The target is a DUF5666 domain-containing protein from an Armatimonadota bacterium.

Target sequence: MLRKWLWLGVLAVATSAFAQTYTVQGSAGWGTAVNENGKPGFFRYEVKKIINNDTQKVALQGFFHFTAVNREERTEATVSLVKLTAYGQRITENEKVAEFKGLAVLSVVSPRGGKRVRGEVTVVVKDNRAPNVQEGAPDEILVRFVAGDSTKPFVFKGKVVRGDIVIFERHFPR

Starting minibinder: NEEEQEELLRELYKLFDKMRELINAAIEKGMDPEEVIKEFEELEKQVREILKKLDPDNREIKEEMLEAHKEQFEFVTD

All structures and effects on binding are a prediction model's estimates, and none has been measured.

## Variant 1

Does a binder carrying Glu28 to Ile, Glu71 to Gln and Phe75 to Tyr bind the target better or worse than the starting design?

Far worse, by prediction. Originally Glu28 rests against target Phe172, Glu71 forms a salt bridge with target Lys83, and Phe75 lies on target Ile50, Lys57, Val58 and Ala59. The variant cannot be placed reliably. Losing a charge pair or adding a hydroxyl at a largely nonpolar patch may hurt, but the effects cannot be separated.

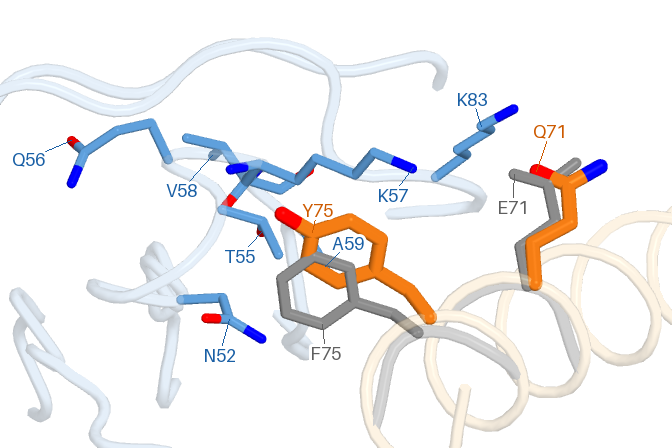
Binder Phe75 to Tyr and Glu71 to Gln on the earlier pose, with old side chains gray, new ones orange, and target residues including Val58 and Lys83 blue. These views use one predicted model apiece and draw its polar contacts as dashes; some don't hold up in repeat predictions, and the text doesn't count them.

## Variant 2

Is binding diminished by Glu21 to Gln, Ala25 to Glu and Val76 to Ile?

No, predicted binding is enhanced, and this variant becomes the parent, the design on which further mutations are made. Before and after, binder positions 21 and 25 make no lasting contact, and position 76 only grazes target Tyr22. The contacts do not explain the gain.

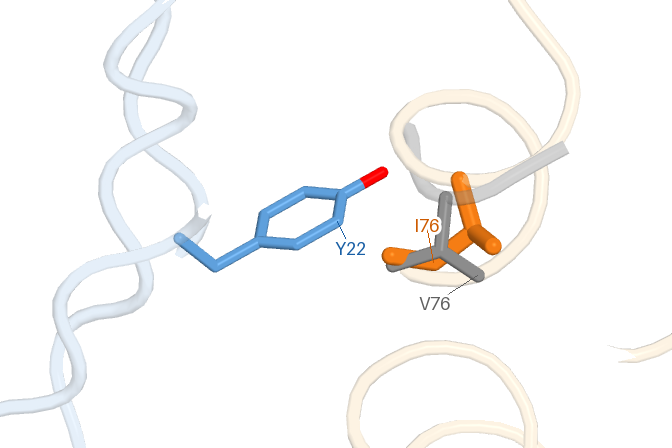
Binder Val76 to Ile beside target Tyr22.

## Variant 3

Would swapping the parent for the Ile61 to Leu variant improve the binder?

No, it is a predicted setback. Leucine keeps isoleucine's contact with target Val105 and also reaches target Arg118, so the extra contact brings no net benefit. Isoleucine's branching may simply fit better.

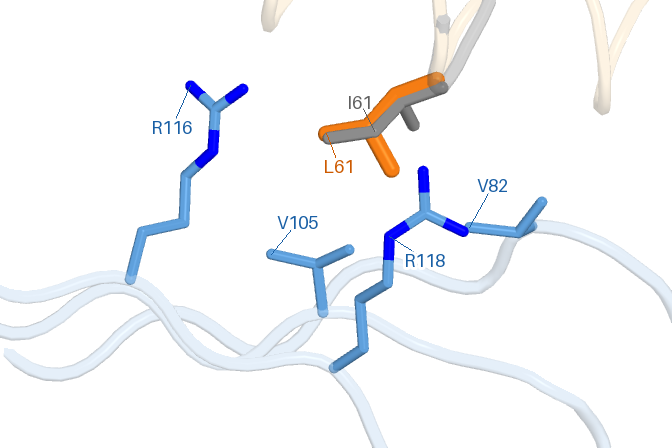
Binder Ile61 to Leu near target Val105 and Arg118.

## Variant 4

With Tyr13 to Asn, Ile61 to Trp and Gln72 to Glu, does the variant bind better or worse than the parent?

Worse; computed binding drops steeply. In the parent, these residues meet target His65, Val105, and Leu60 and Gln61, respectively. The variant has no dependable bound structure. Tryptophan may crowd the interface, though either other mutation could be responsible.

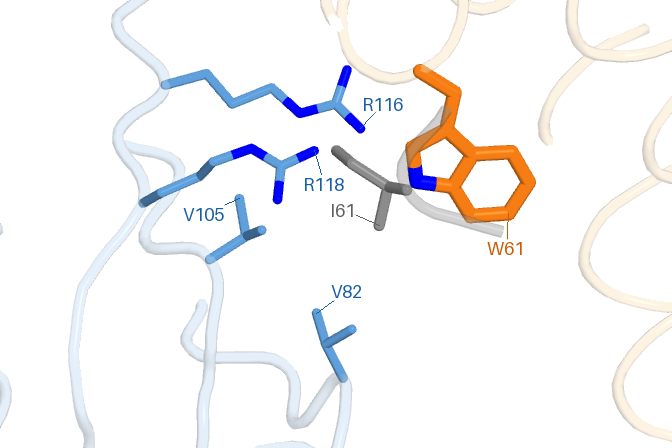
Binder Ile61 to Trp on the parent's pose, near target Val82 and Val105.

## Variant 5

Is binding diminished in the Phe75 to Leu variant?

Yes, the model finds it diminished. Leucine touches the same target residues: Ile50, Asn52, Lys57, Val58 and Ala59. Binder Ile76 even gains packing against target Tyr22, and binder Asp78 a salt bridge to target Lys57. Perhaps the broad aromatic ring covers this patch more fully.

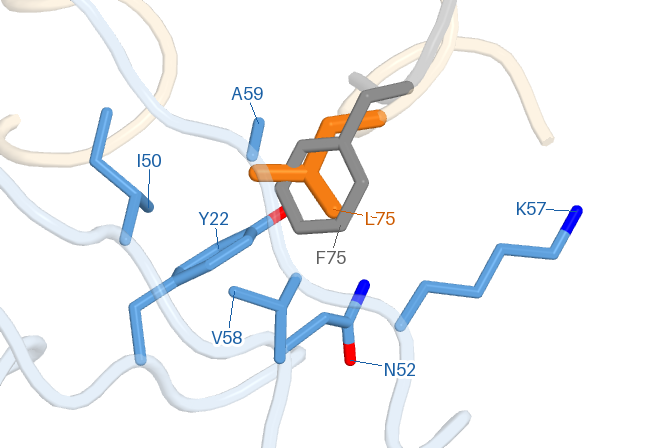
Binder Phe75 to Leu among target Ile50, Lys57, Val58 and Ala59.

## Variant 6

Would Asn24 to Ser, Ile61 to Glu and Met65 to Trp improve on the parent?

No, a large setback is predicted. The parent's Asn24 hydrogen-bonds to target Lys48 and Gln61, while its Ile61 and Met65 cover target Val105 and Val82. The variant's placement is uncertain. A shortened hydrogen-bonding side chain, a charge beside valine and extra bulk are all plausible causes.

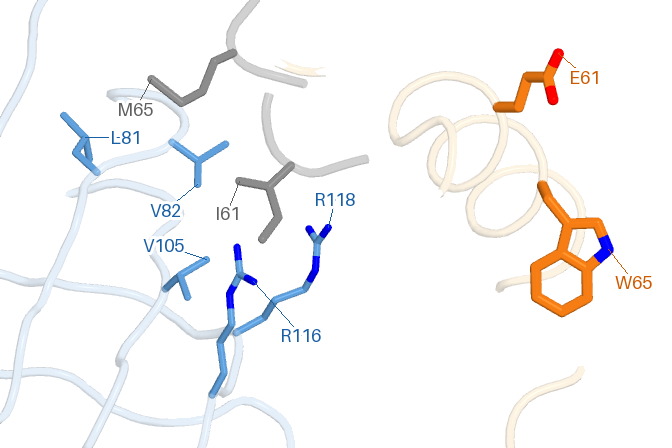
Binder Ile61 to Glu and Met65 to Trp on the parent's pose, near target Val82 and Val105.

## Variant 7

Suppose you could order the Asp57 to Phe variant. Does it bind better or worse than the parent?

Better; predicted binding improves, making this the new parent. Aspartate only brushes target Arg116, whereas phenylalanine lies against both it and target Val105, probably extending the nonpolar interface. Binder Asn58 loses its hydrogen bond to that arginine, but binder Asp55 gains a salt bridge to it, and binder Ile61 now also meets target Val82 and Arg118.

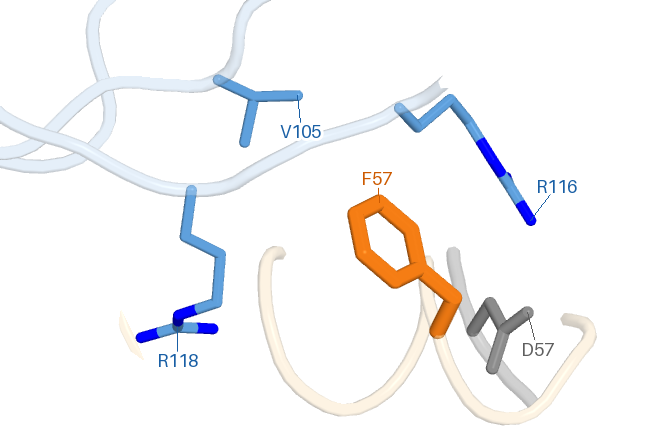
Binder Asp57 to Phe beside target Val105, Arg116 and Arg118.

## Variant 8

Does Asp55 to Glu diminish binding?

Yes, greatly, according to the model. The parent's Asp55 pairs with target Arg116 from a loop. Glutamate keeps the charge, yet no reliable complex emerges. Its extra methylene may upset the geometry of the loop or the salt bridge.

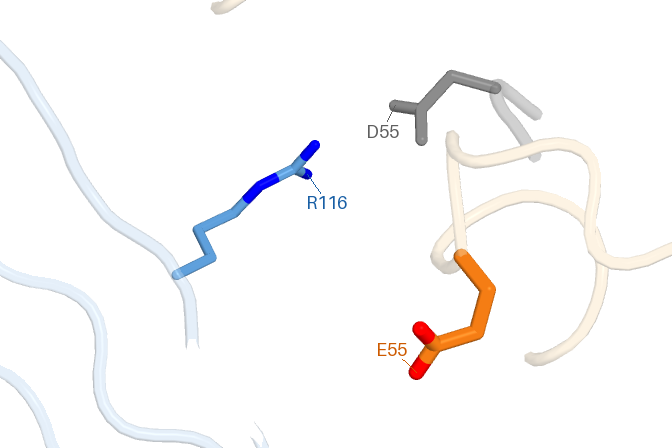
Binder Asp55 to Glu on the parent's pose, beside target Arg116.

## Variant 9

Would replacing the parent with the Glu64 to Arg variant be an improvement?

No, the prediction is a setback. The salt bridge to target Arg118 disappears, and the new arginine only skims target Val82. Binder Asn24 and Phe75 also lose contacts with target Gln61 and Tyr22, respectively. A positive charge probably suits the neighboring target arginine poorly.

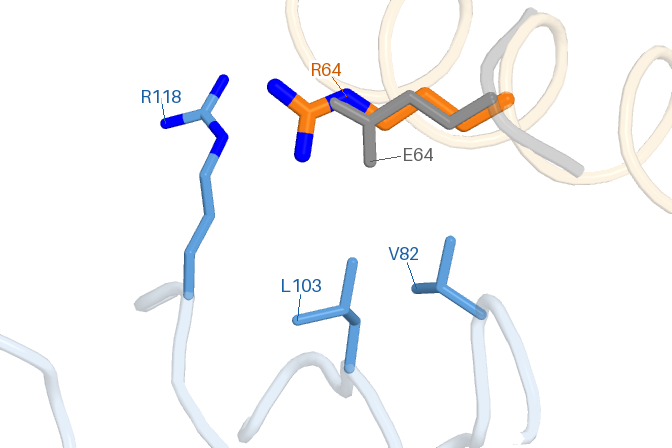
Binder Glu64 to Arg near target Val82, Leu103 and Arg118.

## Variant 10

Does the Ile27 to Gln variant bind better or worse than the parent?

Worse; expected binding falls sharply. Isoleucine sits against target Tyr22, Ile50 and Phe172, and with glutamine the model cannot settle on a bound arrangement. A polar amide is probably a poor partner for this hydrophobic cluster.

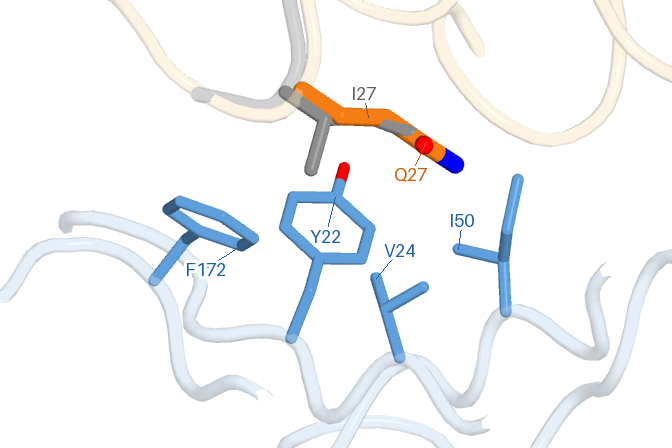
Binder Ile27 to Gln on the parent's pose, among target Tyr22, Ile50 and Phe172.

## Variant 11

Is binding weakened by Met65 to Phe?

Yes, predicted binding is much weaker. Methionine rests on target Val82, while the variant finds no convincing fit. Both side chains are nonpolar, so the likely problem is shape: a rigid ring may not fit where a flexible chain does.

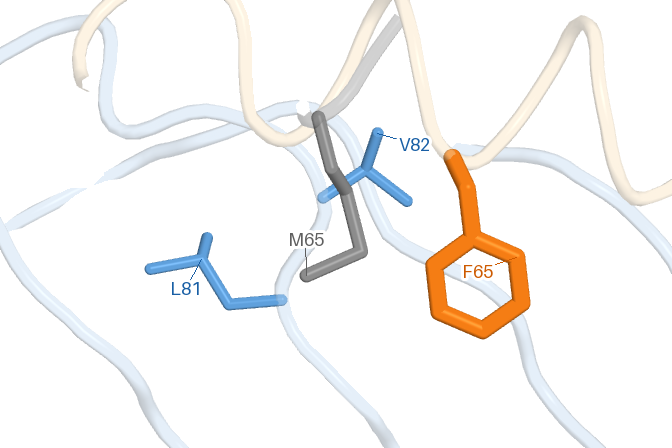
Binder Met65 to Phe on the parent's pose, beside target Leu81 and Val82.

## Variant 12

Would trading the parent for the Phe57 to Tyr variant help?

No, it is a major computed setback. Phenylalanine lies against target Val105 and Arg116, and adding a hydroxyl leaves the complex uncertain. Aspartate is tolerated here in earlier parents, so polarity alone is an unlikely cause. The ring may carry the hydroxyl into a spot that cannot accommodate it.

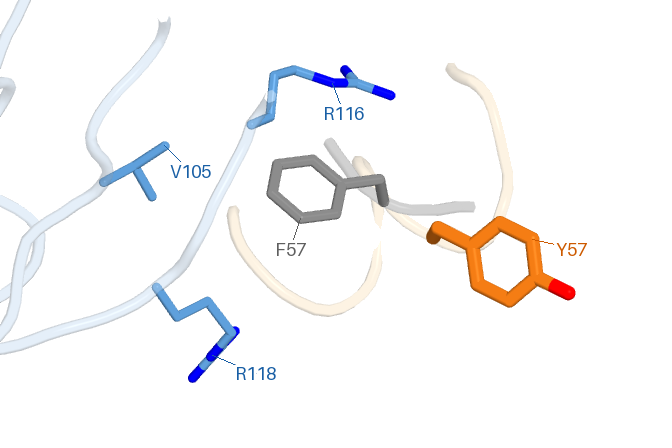
Binder Phe57 to Tyr on the parent's pose, near target Val105 and Arg116.

## Variant 13

Does the variant carrying Arg20 to Gln, Glu71 to Gln and Phe75 to Met bind the target better or worse than the parent?

Much worse, in the model. Binder position 20 keeps target Gln61 but loses Gly62 and Phe63, position 71 loses its salt bridge to target Lys83, and position 75 loses target Val58. Other losses include binder Asp55's bridge to target Arg116, although binder Gln72 gains target Ala59. The damage may be cumulative, and no single mutation can be blamed.

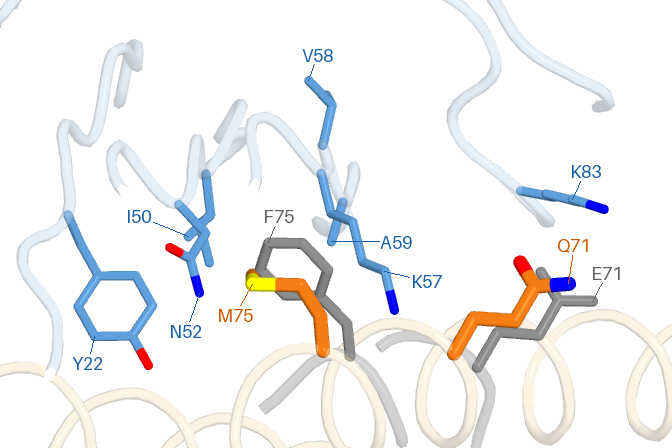
Binder Phe75 to Met and Glu71 to Gln near target Ile50, Val58 and Lys83.

## Variant 14

Is binding diminished in the Gln72 to Thr variant?

No, it is predicted to be enhanced, and this becomes the parent. Threonine keeps the hydrogen bond to the backbone of target Leu60 but gives up packing against target Leu60 and Gln61. Binder Phe75 also loses target Tyr22. These losses do not explain the gain, though a shorter side chain may make the same bond while sacrificing less flexibility.

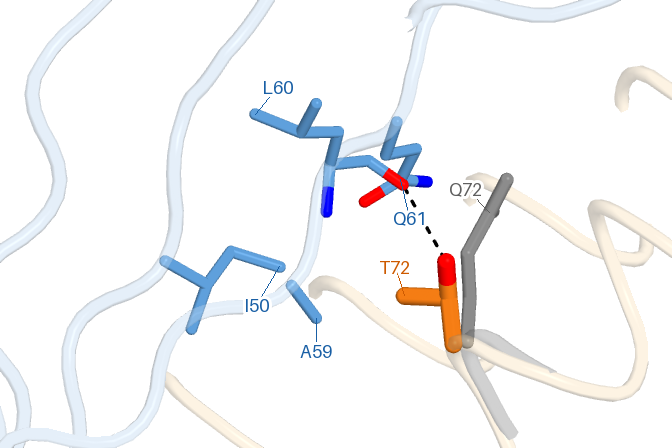
Binder Gln72 to Thr beside target Ala59, Leu60 and Gln61.

## Variant 15

Would Arg20 to Ser, Ile23 to Gln and Ile27 to Trp improve the parent?

No, the modelled setback is large. The parent's Arg20 lies along target Gln61, Gly62 and Phe63, its Ile23 grazes target Ile50 and Gln61, and its Ile27 meets the hydrophobic cluster. The variant has no trustworthy placement. Serine may be too short, glutamine too polar or tryptophan too large.

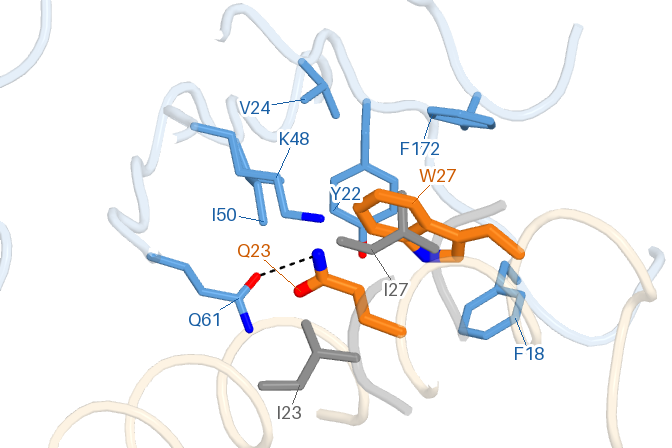
Binder Ile27 to Trp and Ile23 to Gln on the parent's pose, near target Tyr22, Ile50, Gln61 and Phe172.

## Variant 16

Does the Asn1 to Ser variant bind better or worse than the parent?

Neither; predicted binding is about the same, and the parent stays. Neither side chain engages the target consistently, which probably explains the indifference.

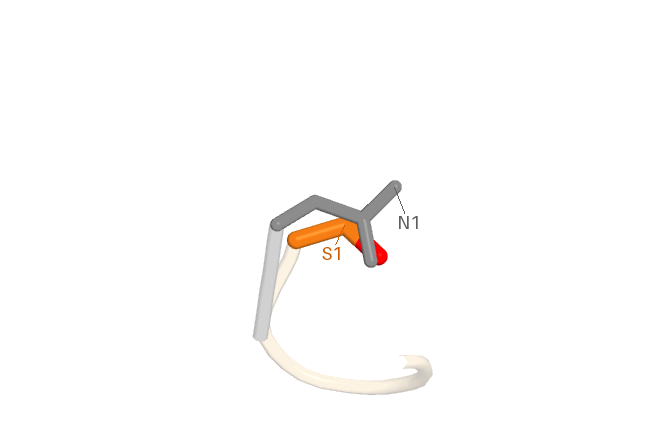
Binder Asn1 to Ser, with no target residue close enough to draw.

## The resulting design

The best design is variant 14, predicted to bind far better than the start. It carries Glu21 to Gln, Ala25 to Glu, Asp57 to Phe, Gln72 to Thr and Val76 to Ile.

Final sequence: NEEEQEELLRELYKLFDKMRQLINEAIEKGMDPEEVIKEFEELEKQVREILKKLDPFNREIKEEMLEAHKETFEFITD

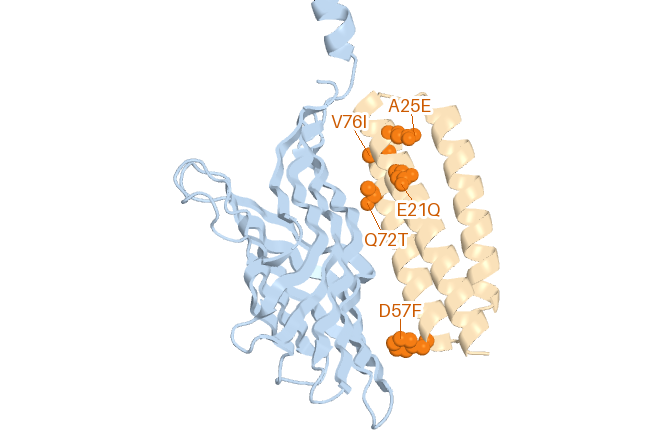
The final complex, with the target pale blue, the binder pale orange and side chains that differ from the start as orange spheres.

## What this target wants

The predictions favor a binder whose first and third helices lay closely fitted nonpolar side chains on the target's strands. Binder Ile27 meets target Tyr22, Ile50 and Phe172. Binder Phe57, Ile61 and Met65 cover the area around target Val82 and Val105, and binder Phe75 spans the patch around target Val58.

The favored polar contacts include acidic binder residues facing the target's positive charges: Glu60 and Glu64 toward target Arg118, and Glu71 toward target Lys83. Compact Thr72 on the binder bonds to the target's backbone. Binder Tyr13, Arg20 and Asn24 hydrogen-bond to target Arg44, Gln61 and Lys48, respectively, though none of these three is tested alone.

The predictions disfavor a polar side chain at binder position 27, a positive charge at 64 and a rigid ring at 65. Even conservative mutations call for caution, since Asp55 to Glu, Phe57 to Tyr, Ile61 to Leu and Phe75 to Leu each lower predicted binding.